A phenylalanine on one of the target's helices stands out at this site, its ring met by side chains from two helices of a 94-residue minibinder. The target is a polyketide cyclase from Gammaproteobacteria. All interfaces here are model-generated, and all effects on binding are predicted from them rather than measured.

Target sequence: MTNSKIEFESFIKAHWSQEDKANAEAALTFVQQIMNDHNFDAIRDRFKGKNYKQHNRNMADGIEGVIKTMSDLVKNAPEFSYDVKYVFVDGAHVIVHSHATLKAAHRDDDSKGMNIIDTWKVEDGELVEHWDAVQGISMDMRLYNLFAGGKVRNTNGVF

Starting binder sequence: GPLTFEEFFEKFVDKVTSFLMRVFDASDDDDDADYAIKVLNAAIKTKDADIISAVVMVVEHEIREGAFSPADEKRVRAVIKKAQAEAEKEYRKQ

That phenylalanine is Phe147, which forms a nonpolar patch with the target's Met139, Leu143, Tyr144 and Leu146. Positive charges on target Lys103, Arg142 and Lys151 border the site. Each step is compared with the parent, meaning the best design so far.

## Step 1: Position 62

Q: Would leaving Glu62→Trp off the panel mean missing a better binder?

A: No, predicted binding declines sharply, so the parent stays. Glu62, in binder helix 3, lies against target Met139 and Leu143 and forms a salt bridge with Arg142. With tryptophan, the binder cannot be placed reliably. The large ring may not fit, though there are no new contacts to confirm this.

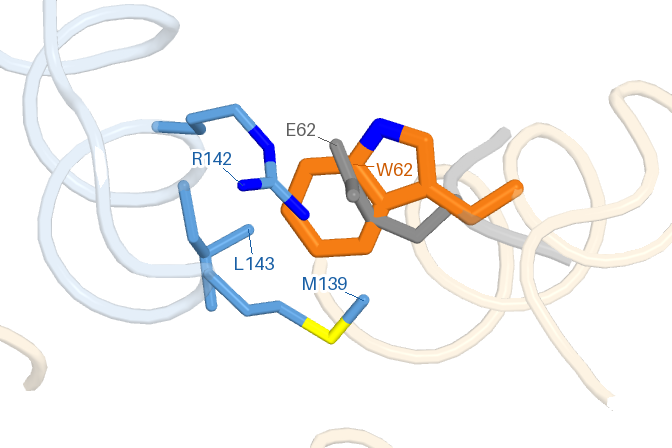
Glu62→Trp beside target Met139, Arg142 and Leu143, with the old side chain gray, the new one orange and target residues blue. Only one of the repeated predictions is pictured each time, with dashes for its possible hydrogen bonds; the discussion ignores those that don't recur across predictions.

## Step 2: Positions 59 and 62

Q: Do Val59→Ala and Glu62→Arg make the binder stickier?

A: No, it is predicted to be far less sticky, and both are dropped. Val59 in helix 3 only grazes target Leu143, while Glu62 pairs with target Arg142. The variant has no dependable binding position. A long, positive side chain facing Arg142 is a plausible cause, but the edits are not separated.

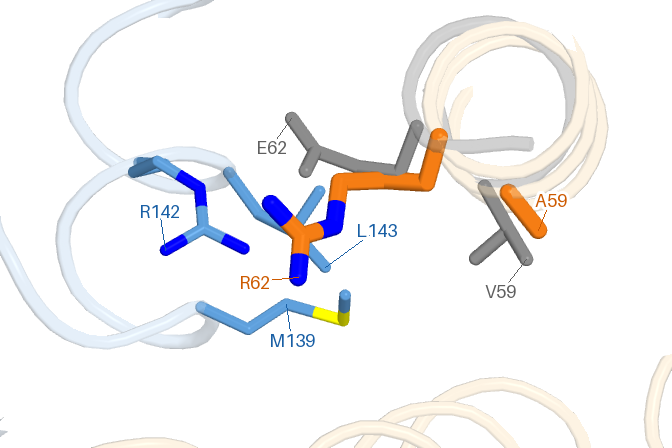
Glu62→Arg and Val59→Ala, overlaid on the parent's pose near target Met139, Arg142 and Leu143.

## Step 3: Positions 8 and 24

Q: How would you describe the impact of Phe8→Leu and Phe24→Ala?

A: Strongly positive, by prediction, and this becomes the parent. Both sit in helix 1, where position 8 has no lasting target contact before or after. Phe24 rests on target Leu73, Asn76, Leu102 and Met141, whereas alanine meets Asp140. Binder Phe12 and Val13 now reach target Phe147, and binder Ser18 hydrogen-bonds to target Asn76. Shedding bulk may let the helix settle better, though neither edit can take sole credit.

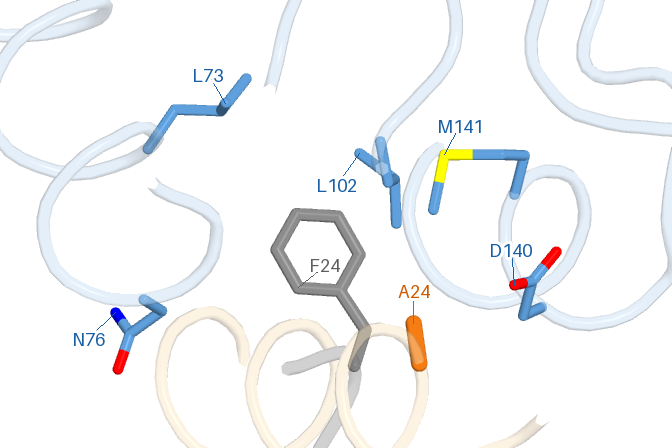
Phe24→Ala with target Leu73, Asn76, Leu102, Asp140 and Met141.

## Step 4: Position 25

Q: Would you keep the Asp25→Val variant or drop it?

A: Keep it as the new parent; predicted binding improves greatly. Either residue, late in helix 1, touches target Ala77 and makes a backbone hydrogen bond to Lys103. Elsewhere, binder Glu10 gains a salt bridge to target Lys151, and binder Met21 leaves target Met141. The unchanged local contacts don't explain the gain, but valine probably suits Ala77's methyl group better than a charge that prefers water.

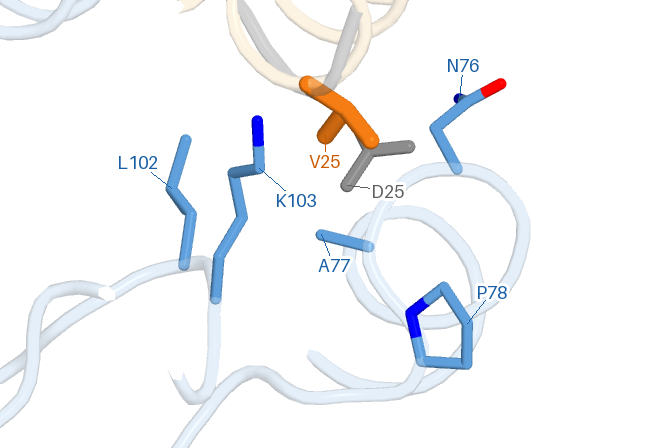
Asp25→Val with target Asn76, Ala77, Pro78, Leu102 and Lys103.

## Step 5: Positions 22 and 28

Q: True or false: with Arg22→His and Asp28→Tyr, predicted binding matches the parent's.

A: False; it is predicted to be weaker, so the parent stays. Histidine loses the helix 1 contact that Arg22 makes with target Asn76. In the following loop, tyrosine leans on target Lys103 but cannot replace Asp28's salt bridge. Binder Val25 picks up Asn76, while binder Phe9 and Glu10 let go of target Lys151. The lost charge pairs may account for the decline.

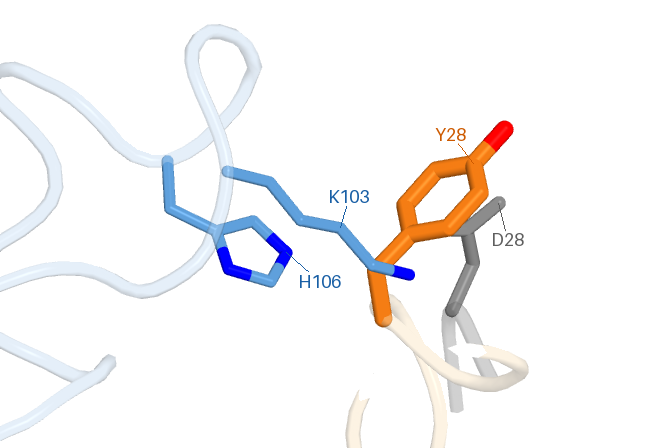
Asp28→Tyr with target Lys103 and His106.

## Step 6: Positions 28 and 29

Q: If I leave out Asp28→Val with Asp29→Pro, do I miss a better binder?

A: No, drop the pair; computed binding falls steeply. Valine trades the loop's salt bridge to target Lys103 for contact with Lys112 and Asp140, and proline loses Asp29's faint touch on Lys112. Binder Ser27 also loses its backbone hydrogen bond to Lys103, and binder Asp14 replaces Glu10 at target Lys151. A stiffer, less acidic loop probably suits the nearby lysines poorly.

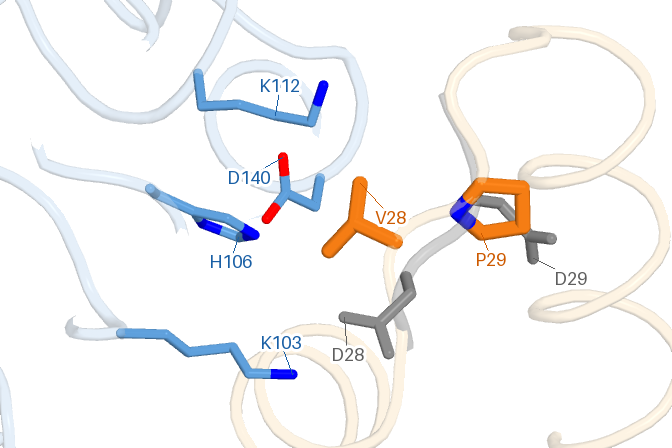
Asp28→Val and Asp29→Pro with target Lys103, His106, Lys112 and Asp140.

## Step 7: Positions 12 and 61

Q: Is the binder stickier with Phe12→Asn and His61→Gln?

A: No, it is modelled as about equally sticky, and the parent stays. In helix 1, asparagine only brushes target Phe147, where Phe12 sits firmly. In helix 3, glutamine keeps histidine's contact with target Leu146. Binder Thr17 and Leu20 leave Phe147, but binder Phe9 moves onto it, which may compensate.

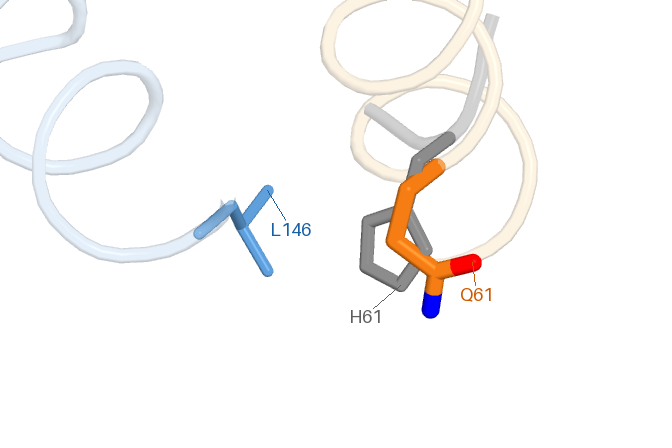
His61→Gln with target Leu146.

## Step 8: Positions 10 and 58

Q: What is the impact of Glu10→Asp and Val58→Gln on binding?

A: Strongly negative, by prediction, so neither is kept. Glu10 in helix 1 forms salt bridges with target Lys151 and Arg153; the shorter aspartate merely touches Lys151. In helix 3, glutamine keeps valine's contacts with target Leu143, Leu146 and Phe147, but brings a polar amide among greasy side chains. Either change could be costly.

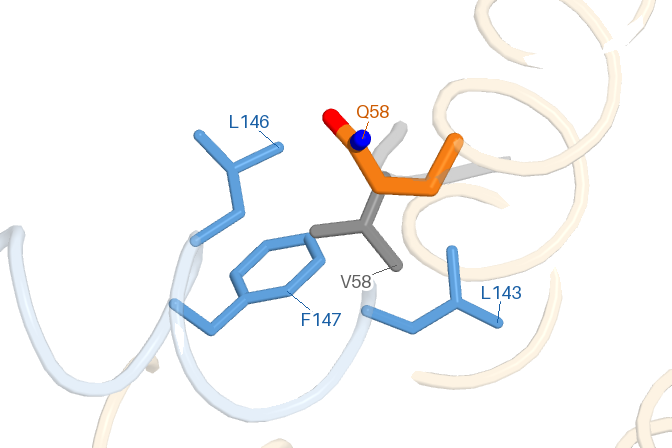
Val58→Gln with target Leu143, Leu146 and Phe147.

## Step 9: Position 58

Q: Should Val58→Tyr be kept or dropped?

A: Drop it; predicted binding suffers. Tyrosine retains target Leu143 and Leu146 but loses valine's contact with Phe147. Salt bridges from binder Glu10 to target Lys151 and binder Asp32 to target Arg142 also disappear, although binder Asp14 takes up Lys151. The ring seems too bulky to fit without shifting its surroundings.

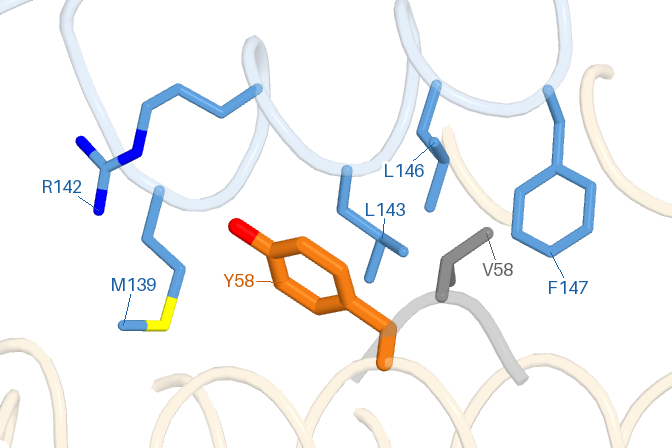
Val58→Tyr with target Met139, Arg142, Leu143, Leu146 and Phe147.

## Step 10: Positions 22 and 62

Q: True or false: with Arg22→Gln and Glu62→Ser, predicted binding matches the parent's.

A: True, more or less, and the parent stays. Glutamine keeps arginine's contact with target Asn76 and adds a hydrogen bond. Serine gives up the salt bridge to target Arg142 and only skims Met139 and Leu143. Unless the edits offset each other, that bridge is dispensable, which points to bulk as a problem in steps 1 and 2.

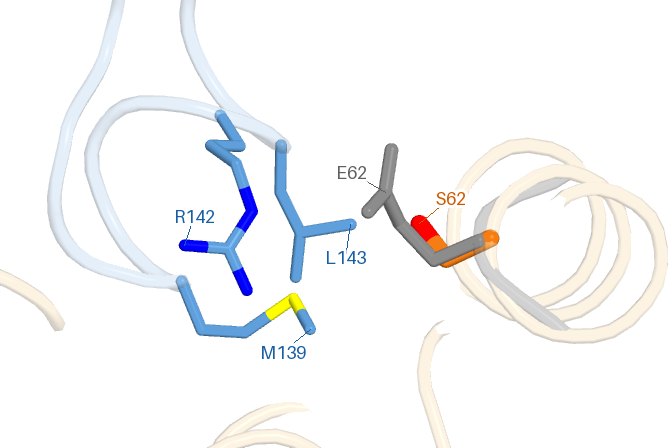
Glu62→Ser with target Met139, Arg142 and Leu143.

## Step 11: Positions 10 and 68

Q: Would omitting Glu10→Thr with Phe68→Tyr cost the panel a better binder?

A: No, drop them; predicted binding is much weaker. Threonine loses the salt bridges to target Lys151 and Arg153, hardly reaching the latter. In a binder loop, Phe68 rests on target Met139, which tyrosine only grazes. Binder Asp14 pairs with Lys151 instead, apparently without making up for these losses.

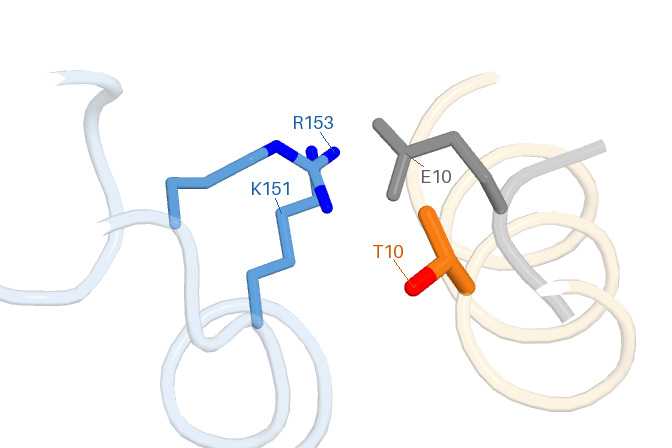
Glu10→Thr with target Lys151 and Arg153.

## Step 12: Positions 9 and 21

Q: Do Phe9→Gln and Met21→Ile make the binder stickier?

A: Yes, it is predicted to be stickier, and it becomes the parent. In helix 1, Phe9 leans on target Lys151; glutamine instead hydrogen-bonds to the backbone of target Leu146 and Phe147 and lies against Phe147 and Gly150. Isoleucine keeps methionine's contacts with target Leu73, Asn76, Leu102 and Tyr144, losing Ala77. Binder Phe5 and Leu8 replace Phe12 and Thr17 on Phe147. Both the new hydrogen bonds and the more rigid isoleucine may help.

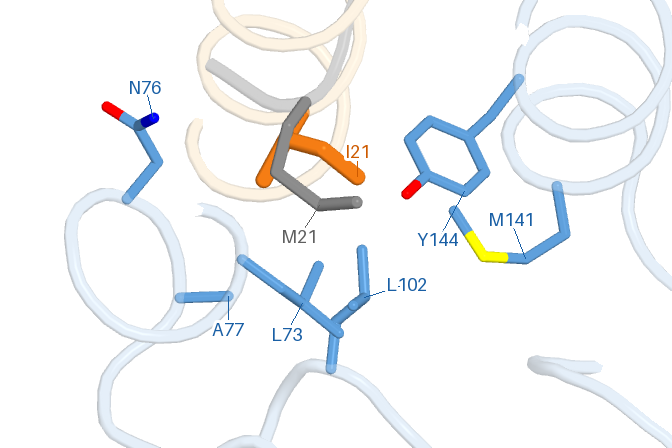
Met21→Ile with target Leu73, Asn76, Ala77, Leu102, Met141 and Tyr144.

## Step 13: Positions 10 and 16

Q: How would you describe the effect of Glu10→Ile and Val16→Ser?

A: Negative, as modelled, so the parent stays. Isoleucine preserves Glu10's backbone hydrogen bond to target Lys151 but not its salt bridge. Further along helix 1, serine still meets target Phe147, offering less nonpolar surface than valine. Lost charge, poorer packing or both may be responsible.

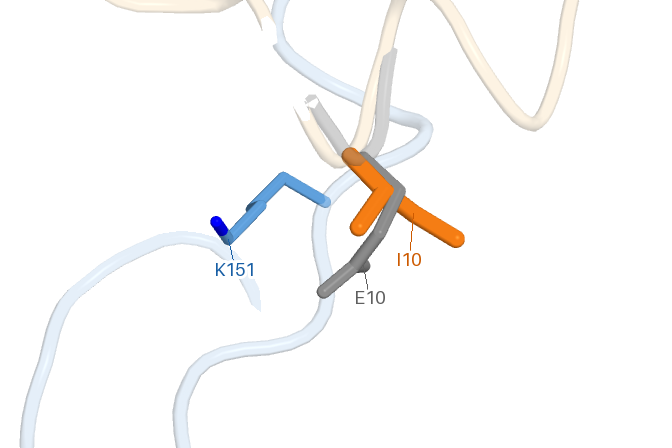
Glu10→Ile with target Lys151.

## Step 14: Positions 17 and 62

Q: Would you keep or drop the variant with Thr17→Trp and Glu62→Val?

A: Drop it; computed binding suffers. Tryptophan in helix 1 touches target Tyr144 and Ala148, as threonine does, but binder Asp14 loses its salt bridge to target Arg153. Valine keeps target Met139 and adds Leu143 while giving up the Arg142 bridge. Since step 10 tolerates that last loss, crowding by tryptophan is a reasonable but unproven suspect.

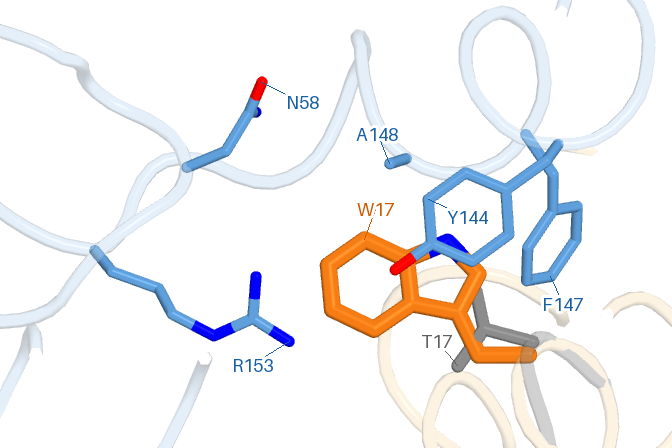
Thr17→Trp with target Asn58, Tyr144, Phe147, Ala148 and Arg153.

## Step 15: Position 68

Q: True or false: with Phe68→Ile, predicted binding matches the parent's.

A: True, it is about the same, and the parent stays. Isoleucine keeps the loop's contact with target Met139, and binder Glu62 adds one with target Leu143. Met139 appears to accept a nonpolar partner with or without an aromatic ring.

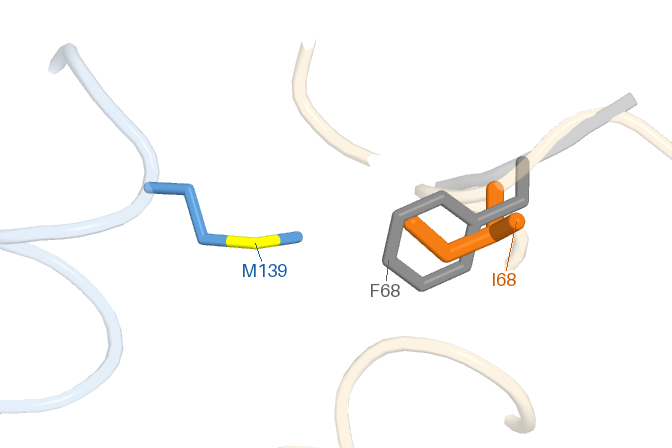
Phe68→Ile with target Met139.

## Step 16: Position 58

Q: Would leaving Val58→Ile off the panel mean missing a better binder?

A: No, it is expected to bind about the same, so valine stays. Both residues nestle against target Leu143, Leu146 and Phe147, and binder Tyr35 now reaches Leu143 too. The patch seems to have room for an extra carbon without rewarding it.

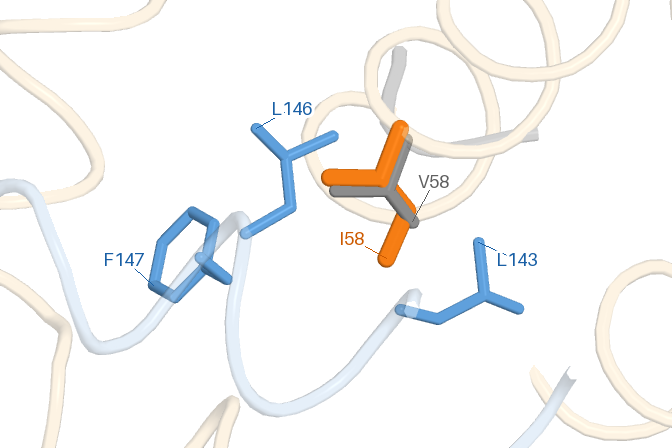
Val58→Ile with target Leu143, Leu146 and Phe147.

## Step 17: Position 58

Q: Does Val58→Leu make the binder stickier?

A: No, about equally sticky by prediction, and the parent stays. Leucine covers the same target residues as valine, while binder Glu62 gains contact with target Leu143. Branching seems to matter less here than being nonpolar and moderate in size.

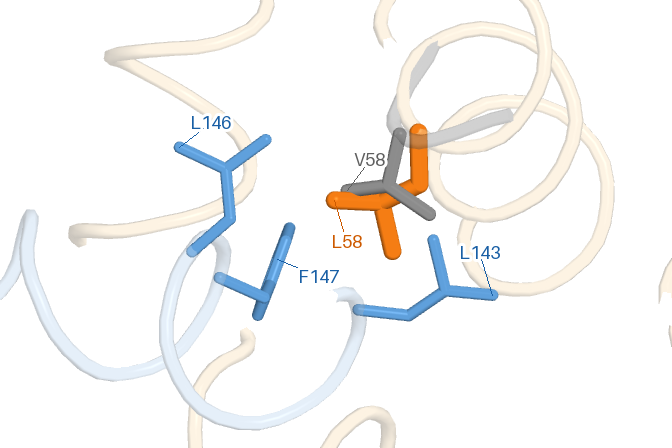
Val58→Leu with target Leu143, Leu146 and Phe147.

## Step 18: Position 22

Q: What impact does Arg22→Lys have on binding?

A: Negligible, according to the prediction, so arginine stays. Both long, positive side chains extend from helix 1 to lie against target Asn76, suggesting that this contact does not depend on arginine's guanidinium group.

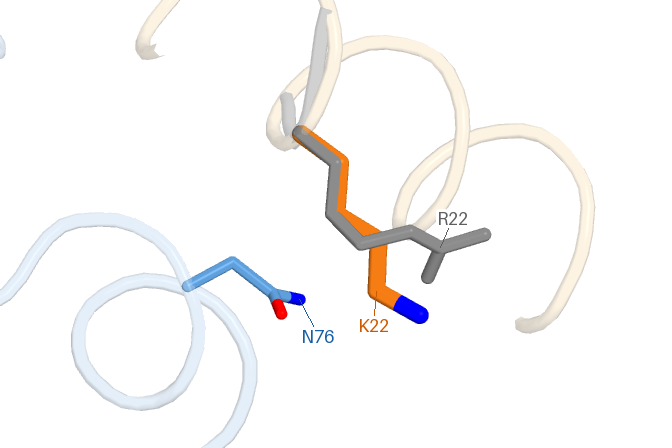
Arg22→Lys with target Asn76.

## The best design and what the target wants

The best design is the step 12 variant, which carries Phe8→Leu, Phe9→Gln, Met21→Ile, Phe24→Ala and Asp25→Val. Its interface is confidently modelled, and it is predicted to bind far better than the start.

Final binder sequence: GPLTFEELQEKFVDKVTSFLIRVAVASDDDDDADYAIKVLNAAIKTKDADIISAVVMVVEHEIREGAFSPADEKRVRAVIKKAQAEAEKEYRKQ

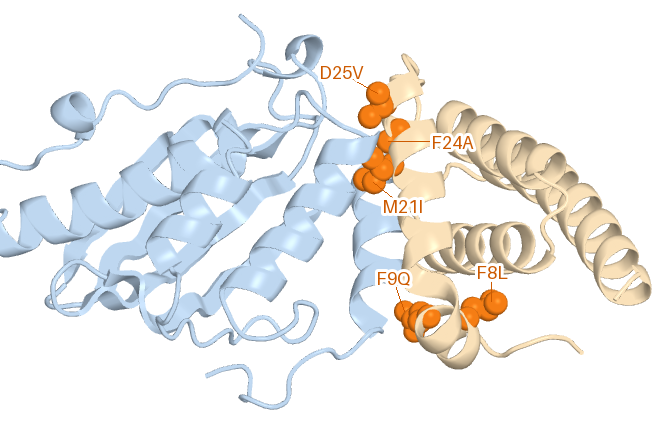
The whole final complex, with the target pale blue, the binder pale orange and side chains that differ from the start as orange spheres.

The predictions favor nonpolar cover for target Phe147, supplied by binder Phe5, Leu8, Val13, Val16, Ala54 and Val58. Valine, isoleucine and leucine serve equally at binder position 58, as do phenylalanine and isoleucine at 68, against target Met139. Near target Ala77 and Leu102, valine at binder position 25 is the one gain traced to a single edit. Alanine at 24, isoleucine at 21 and a hydrogen-bonding glutamine at 9 belong to favored pairs of edits.

Around this core, the predictions favor acids facing the target's lysines: binder Glu10 for Lys151 and binder Asp28 for Lys103. Every variant replacing either fares worse, though always alongside a second edit. Binder position 22 is more forgiving, accepting lysine or, with serine at 62, glutamine.

The predictions argue against tyrosine at binder position 58 and tryptophan at 62. Less certainly, because the edits come in pairs, they also argue against arginine facing target Arg142, polar side chains at binder positions 16 and 58, tryptophan at 17, proline at 29 and tyrosine at 68.